# Reshaping a nanobody interface with a Halomarina DUF7344 protein

The target was a DUF7344 domain-containing protein from Halomarina. The site addressed by the binder, a nanobody, was a mostly helical surface flanked by a short strand and a loop.

Target sequence: MGTDEVLATNSREATIDETLRVLADHERRYVCYYLHREGSMDVDTLARWVAATKAGSHPSADDLTATGVALRHVHLPTLADTGIVEYDREEGVARLAEDAPFVRELLAVTGVELE

Starting nanobody: QVQLVESGGGLVQAGGSLRLSCAASGRTSRISIMGWFRQAPGKEREIVGAIRLSDGSTYYADSVRGRVTISRDYAQNTVYLQMNSLKPEDTAVYYCAALSAEGFFGVTRPYFYLYWGQGTQVTVSS

Co-folded model of the target and the binder:
């Protein structure tokens, strides 16, 4: 086993562990799901969709506000720091990173029924 | 903020045609899809169709397919809903709505749209 193969294997396992840790939060899973389906999204739209998904209906104003705060200050920064999402704070836009580790596979396995 | 204003509603006889307009103002650069919805008395708001502003791609609900056309002007701040062969069942308040998304995935769900117009009444007499 070559040095590059060993390093790649170890890096992949560490990346899987971190990805699973970050995606243990259901709101972050919804964020990744919608970004996977839509590509790039405005954060206000993303927050509305996440809040609506959690509510199973029209979100209340309070829930929408709380979701928006959580996305901007916790979820999107966390997802960006781990290389899962690219988050442009100035433009208020997010997208799934092209090299996001294992996220597409994990979303497929969870079988999220958001339709 | 984005403001949407519908116009062009009115009374029309069955079989007739009507064109609705939706003028968008404010921070319109973030709008990527504009949709038309309608709500008849006692019914839930339902999709009529939508247009993606970047390439003019459209989506139409099955209930109106073949009878409506959505278009935009080059200014990209106004979209139109052309309705032909109108039926009494088309009587409703028609709403314009907008969202920021690249695909048509959530286009049929009213609670996914950020911005809404006030609505314009369309009445089709038999």
């Amino acid at each position: 086993m070559g040095t590059d193969e060993v390093l790649a294997t170890n890096s992949r396992e560490a990346t899987i562990d971190e990805t699973l840790r970050v995606l243990a939060d259901h709101e972050r899973r919804y964020v990744c799901y919608y970004l996977h389906r839509e590509g790039s999204m405005d954060v206000d739209t993303l927050a509305r969709w996440v809040a609506a998904t959690k509510a199973g209906s029209h979100p209340s104003a309070d829930d929408l506000t709380a979701t928006g705060v959580a996305l901007r200050h916790v979820h999107l920064p966390t997802l960006a720091d781990t290389g899962i999402v690219e988050y442009d704070r100035e433009e208020g836009v997010a997208r799934l990173a092209e090299d996001a580790p294992f996220v597409r596979e994990l979303l497929a396995v969870t079988g999220v029924e958001l339709e | 903020q984005v403001q949407l204003v519908e116009s062009g509603g009115g009374l029309v006889q069955a079989g007739g045609s009507l064109r609705l307009s939706c003028a968008a103002s404010g921070r319109t650069s973030r709008i990527s899809i504009m949709g038309w919805f309608r709500q008849a008395p006692g019914k839930e708001r339902e999709i009529v169709g939508a247009i993606r502003l970047s390439d003019g791609s459209t989506y139409y609900a099955d209930s109106v397919r073949g009878r409506v056309t959505i278009s935009r002007d080059y200014a990209q701040n106004t979209v139109y809903l052309q309705m032909n062969s109108l039926k009494p069942e088309d009587t409703a308040v028609y709403y314009c709505a907008a969202l920021s998304a690249e695909g048509f995935f959530g286009v049929t769900r009213p609670y996914f749209y950020l911005y809404w117009g006030q609505g314009t009444q369309v009445t089709v007499s038999s």

Residues are numbered sequentially along each chain, not by an antibody scheme. All structures and outcomes here came from computed models assessed at the interface, and none was measured.

At the start, CDR3 supplied most of the contacts. Binder residues A101, F105 and F112 gathered around the target's W49, with both phenylalanines also reaching its Y34. Binder Y111 lay against the target's A52 and H58, and binder L114 against its D44 and T45. From CDR1, R30 formed salt bridges with the target's D42 and E91. Each trial was made from, and compared with, the best design so far, called the parent.

## Trial 1: S100N

The CDR3 change S100N left predicted affinity about the same. Serine had only grazed the target's M41, D42 and T45. The longer asparagine lay against D42 and hydrogen-bonded to it, while its backbone bonded to T45. However, binder R30 lost its salt bridge to D42, so one polar contact may simply have replaced another. The parent was retained.

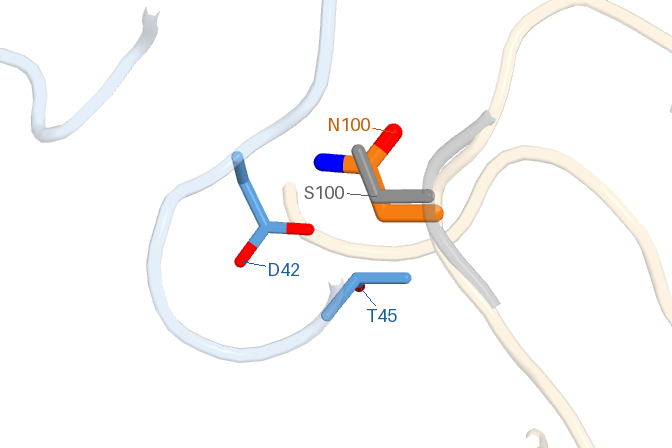
S100N, with the old side chain in gray, the new one in orange and target residues D42 and T45 in blue. These views use one predicted model apiece and draw its polar contacts as dashes; the discussion ignores those that don't recur across predictions.

## Trial 2: E102S

For E102S, further along CDR3, the predicted effect was neutral. Glutamate had made little contact with the target's E38, G39 and S40, whereas serine hydrogen-bonded with both the side chain and backbone of E38. Elsewhere, binder L99 met the target's W49, and binder F105 lost contact with its E115. A small hydroxyl seems a more comfortable neighbor for E38 than another carboxylate, but no net benefit appeared and the parent stayed.

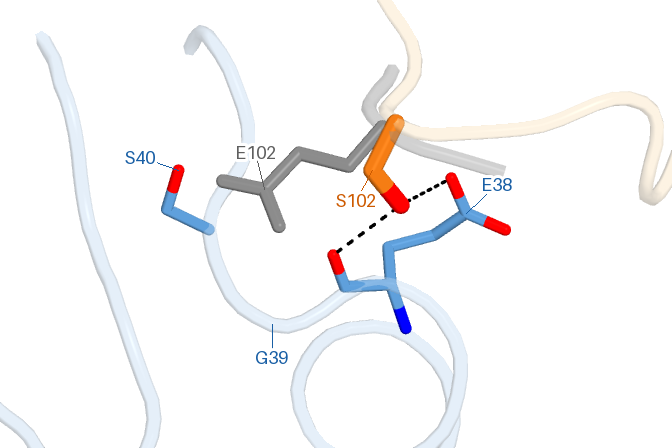
E102S beside target residues E38, G39 and S40.

## Trial 3: F105R

With F105R in CDR3, the nanobody was expected to be a weaker binder. The phenylalanine had nestled among the target's Y34, R37, E38, W49 and E115. The variant could not be placed reliably, so its contacts were unknown. Arginine might seem suited to the nearby glutamates, but it probably made a poor substitute for a nonpolar ring against Y34 and W49. F105 was kept.

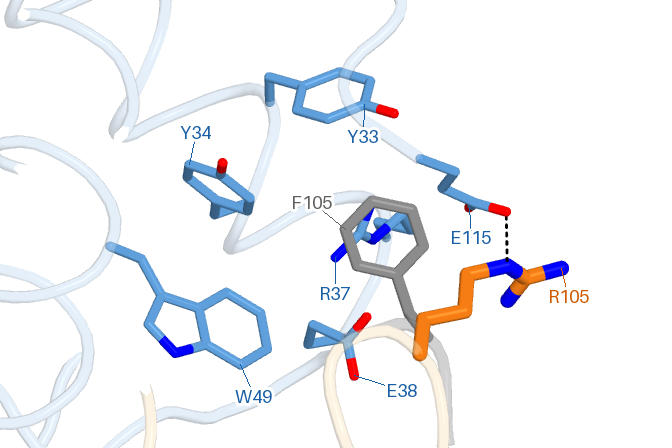
F105R among target residues Y33, Y34, R37, E38, W49 and E115.

## Trial 4: Y111E

Predicted affinity rose with the CDR3 change Y111E. Glutamate preserved the tyrosine's contacts with the target's A52 and H58, added S57, and made a backbone hydrogen bond to R48. Binder F105 and R109 both lost contact with the target's E115. Although the target is acidic overall, a negative charge may have suited this corner near R48 and H58, even without a modelled salt bridge. This design became the parent.

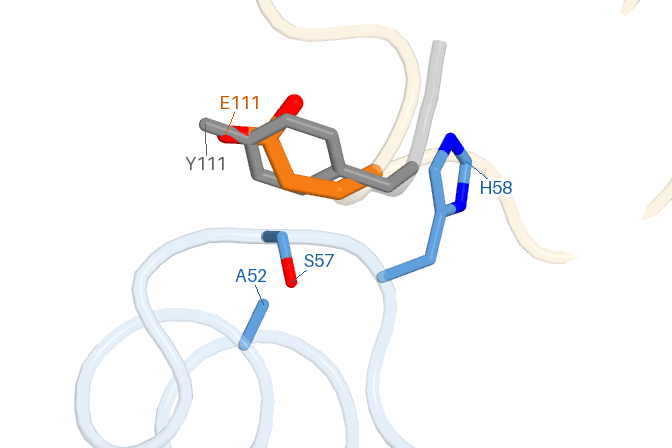
Y111E beside target residues A52, S57 and H58.

## Trial 5: E111H

At the same position, E111H had a negative predicted effect. Histidine touched the same target residues, A52, S57 and H58, and preserved the backbone bond to R48, while binder R109 regained the target's E115. The contacts did not explain the decline, leaving the loss of negative charge as a plausible cause. E111 stayed.

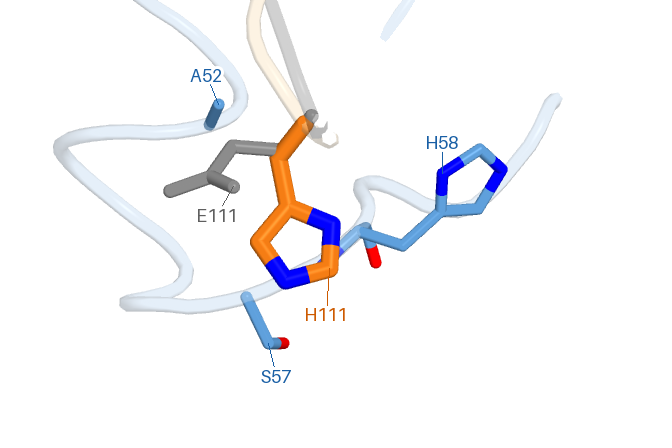
E111H beside target residues A52, S57 and H58.

## Trial 6: R30Y and F112V

Combining R30Y in CDR1 with F112V in CDR3 made predicted affinity fall sharply. In the parent, R30 had a salt bridge to the target's D42 and a hydrogen bond to the backbone of its E91. F112 rested against the target's Y34, W49 and A52, with a backbone bond to W49.

No trustworthy arrangement emerged for the variant. Tyrosine cannot supply arginine's charge, and valine covers much less surface than phenylalanine, so either or both could have been responsible. Both changes were discarded.

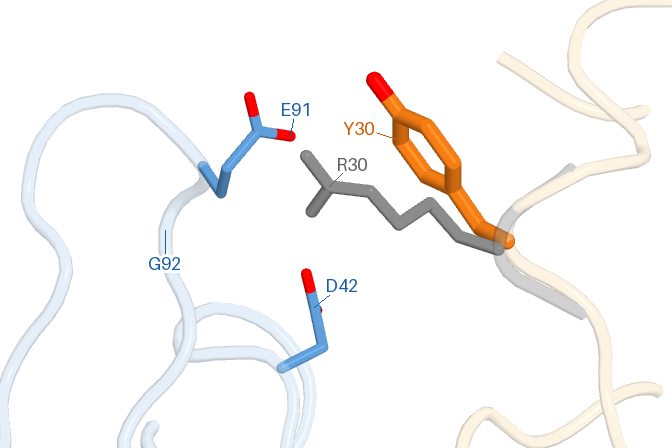
R30Y, with the variant laid onto the parent's pose, near target residues D42, E91 and G92.

## Trial 7: S100N and E102S

Made together on the parent carrying E111, S100N and E102S gave a design expected to be a stronger binder. Position 100 exchanged a backbone bond to the target's T45 for close contact and a hydrogen bond with D42, and binder R30 again lost its salt bridge there. Position 102 gave up a hydrogen bond to the target's S40, kept its backbone bond to E38, and added bonds to that residue's side chain and backbone.

Neutral hydrogen-bond donors plausibly suited this acidic stretch. Each change had been neutral alone, but in a design with Y111, so the gain could have depended on their pairing, on E111, or on both. The pair was carried forward.

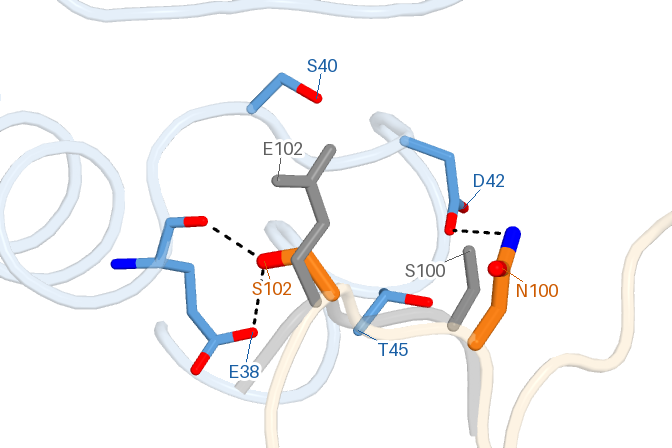
S100N and E102S with target residues E38, S40, D42 and T45.

## Trial 8: N100L and G103S

The predicted effect of N100L with G103S, both in CDR3, was negative. Leucine still leaned on the target's D42 but could not hydrogen-bond to it. S103 bonded to the target's E38, which glycine had only brushed, while binder S102 lost a bond to that same glutamate. Binder R30 recovered its D42 salt bridge, and binder L114 lost contact with the target's T45. A nonpolar side chain against a carboxylate was a reasonable suspect, though this trial did not separate the changes. Neither was kept.

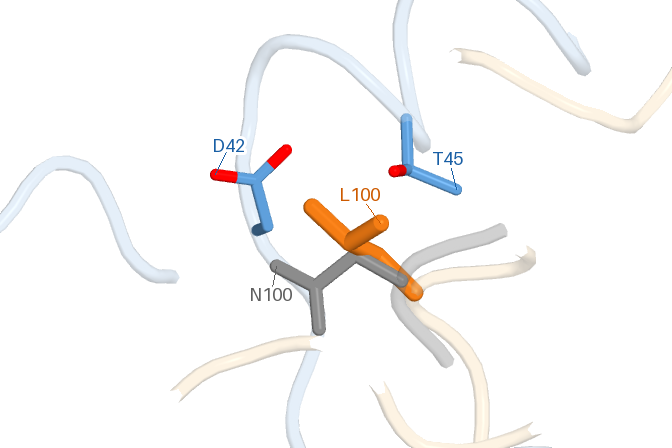
N100L beside target residues D42 and T45.

## Trial 9: E111K

Predicted affinity fell steeply with the charge reversal E111K. Lysine retained the contacts with the target's A52, S57 and H58 and the backbone bond to R48. Further away, binder N100 and S102 lost hydrogen bonds to the target's D42 and E38, respectively. Those losses may have contributed, but the decline with histidine and the larger one with lysine also fitted a local preference for negative charge. The parent was unchanged.

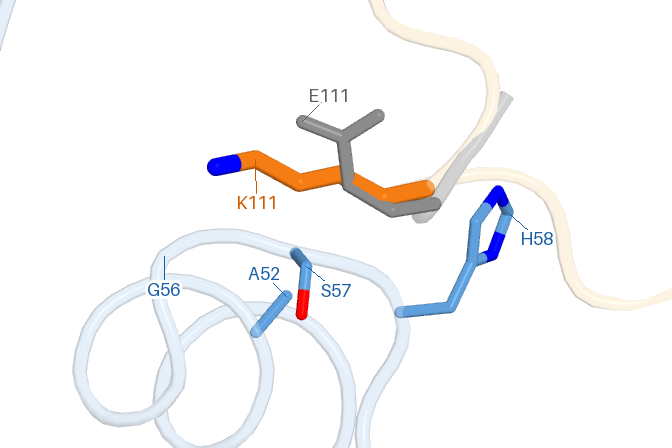
E111K beside target residues A52, G56, S57 and H58.

## Trial 10: F112Y

The conservative change F112Y was expected to yield a weaker binder. Tyrosine kept the ring's contacts with the target's Y34, W49 and A52 and the backbone bond to W49, and it even added a hydrogen bond to Y34. The contacts alone did not account for the result. Possibly, removing water from the hydroxyl cost more than the new bond returned. F112 was retained.

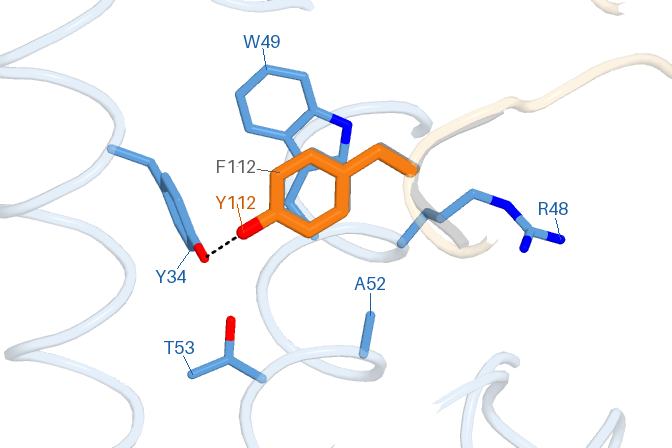
F112Y among target residues Y34, R48, W49, A52 and T53.

## Trial 11: L114A

Near the end of CDR3, L114A had a large positive predicted effect. Leucine had pressed against the target's D44, T45 and R48, whereas alanine touched only R48. Binder R30 now formed salt bridges with both D42 and D44 of the target. Meanwhile, binder N100 lost its hydrogen bond to D42, and binder E111 its backbone bond to R48.

The bulky leucine may have been covering a polar patch and keeping R30 from D44. On that reading, trimming one side chain allowed a better interaction from another loop. This design became the parent.

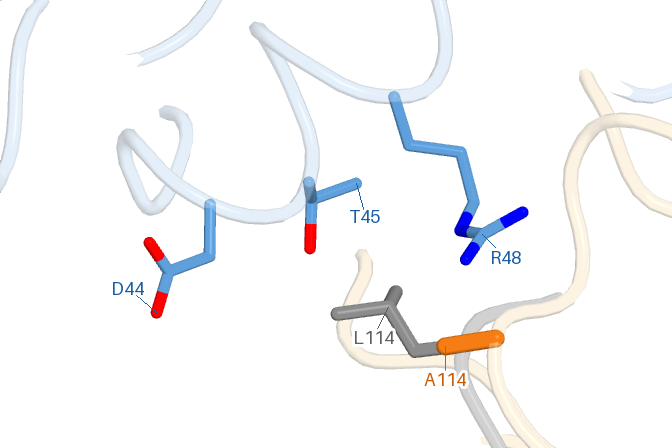
L114A beside target residues D44, T45 and R48.

## Trial 12: A101Y

A much weaker binder was predicted for the CDR3 change A101Y. Alanine's methyl group had sat directly against the target's W49, and with tyrosine the nanobody's position was too uncertain to read contacts. The likeliest inference was that this space had no room for a ring. A101 stayed.

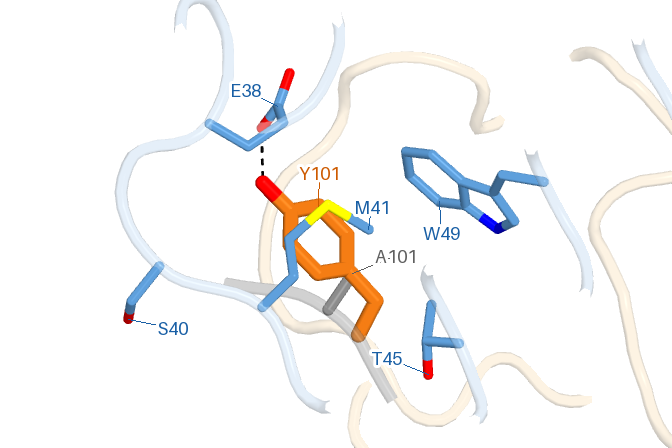
A101Y among target residues E38, S40, M41, T45 and W49.

## Trial 13: P110L and E111F

The adjacent CDR3 changes P110L and E111F had a strongly negative predicted effect. Leucine, like proline, only skimmed the target's H58. Phenylalanine kept contact with the target's S57 and H58 but traded A52 for G56. Binder F112 lost its backbone bond to the target's W49, although binder N100 regained its bond to D42 and binder R109 its contact with E115. Removing proline may have loosened the loop, and removing glutamate took away an apparently favorable charge, but their shares could not be separated. Both changes were dropped.

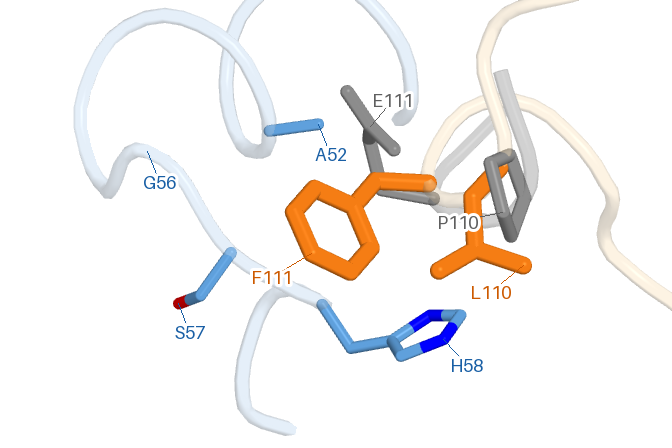
P110L and E111F with target residues A52, G56, S57 and H58.

## Trial 14: G103S

On its own, G103S left predicted affinity essentially level. Serine kept glycine's backbone bond to the target's E38 and added one through its hydroxyl, while binder N100 regained its bond to the target's D42. Such bonds may do little more than replace bonds to water. This tolerance pointed toward N100L as the trouble in trial 8, although the parents differed. The change was not adopted.

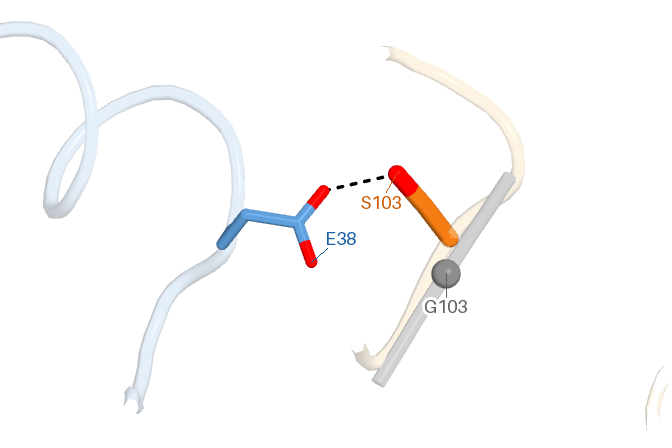
G103S beside target residue E38.

## Trial 15: E111T and Y113D

With E111T and Y113D together in CDR3, predicted affinity fell far below the parent's. E111 had lain against the target's A52, S57 and H58, while Y113 had scarcely reached its R48. The variant had no dependable placement. Losing the glutamate fitted the earlier pattern, but Y113 might also have supported the loop's shape, so neither change could be singled out. The parent was kept.

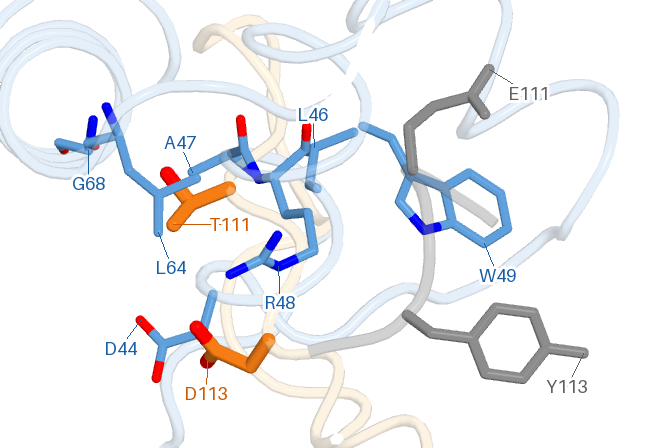
E111T and Y113D, with the variant laid onto the parent's pose, near target residues including D44, R48 and W49.

## The final design and what the target favors

The best design was that of trial 11, carrying S100N, E102S, Y111E and L114A. It was expected to be a far stronger binder than the starting nanobody, and its interface was predicted with confidence.

Final nanobody: QVQLVESGGGLVQAGGSLRLSCAASGRTSRISIMGWFRQAPGKEREIVGAIRLSDGSTYYADSVRGRVTISRDYAQNTVYLQMNSLKPEDTAVYYCAALNASGFFGVTRPEFYAYWGQGTQVTVSS

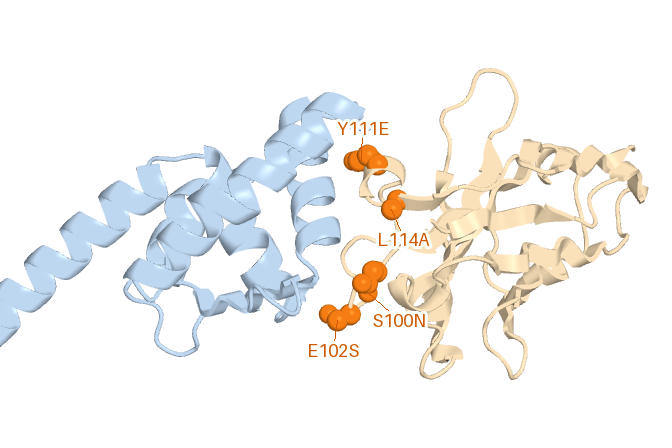
The whole final complex, with the target in pale blue, the binder in pale orange and side chains that differ from the start as orange spheres.

The predictions favored a nonpolar center around the target's Y34 and W49, supplied by phenylalanines at binder positions 105 and 112 and a small alanine at 101. Along the acidic edge, they favored the pairing of small, neutral polar residues at 100 and 102, with S102 and the G103 backbone bonding to the target's E38 and the N100 backbone to its T45. They also favored a small side chain at 114, with binder R30 reaching the target's D42 and D44, and glutamate at 111 beside the target's A52, S57 and H58.

The predictions argued against bulk at 101 or 114, arginine at 105, an added hydroxyl at 112, loss of the negative charge at 111 and, less certainly, leucine at 100. An extra hydrogen bond was no guarantee of higher predicted affinity, and matching each side chain's size and charge to its patch of the target appeared to matter more.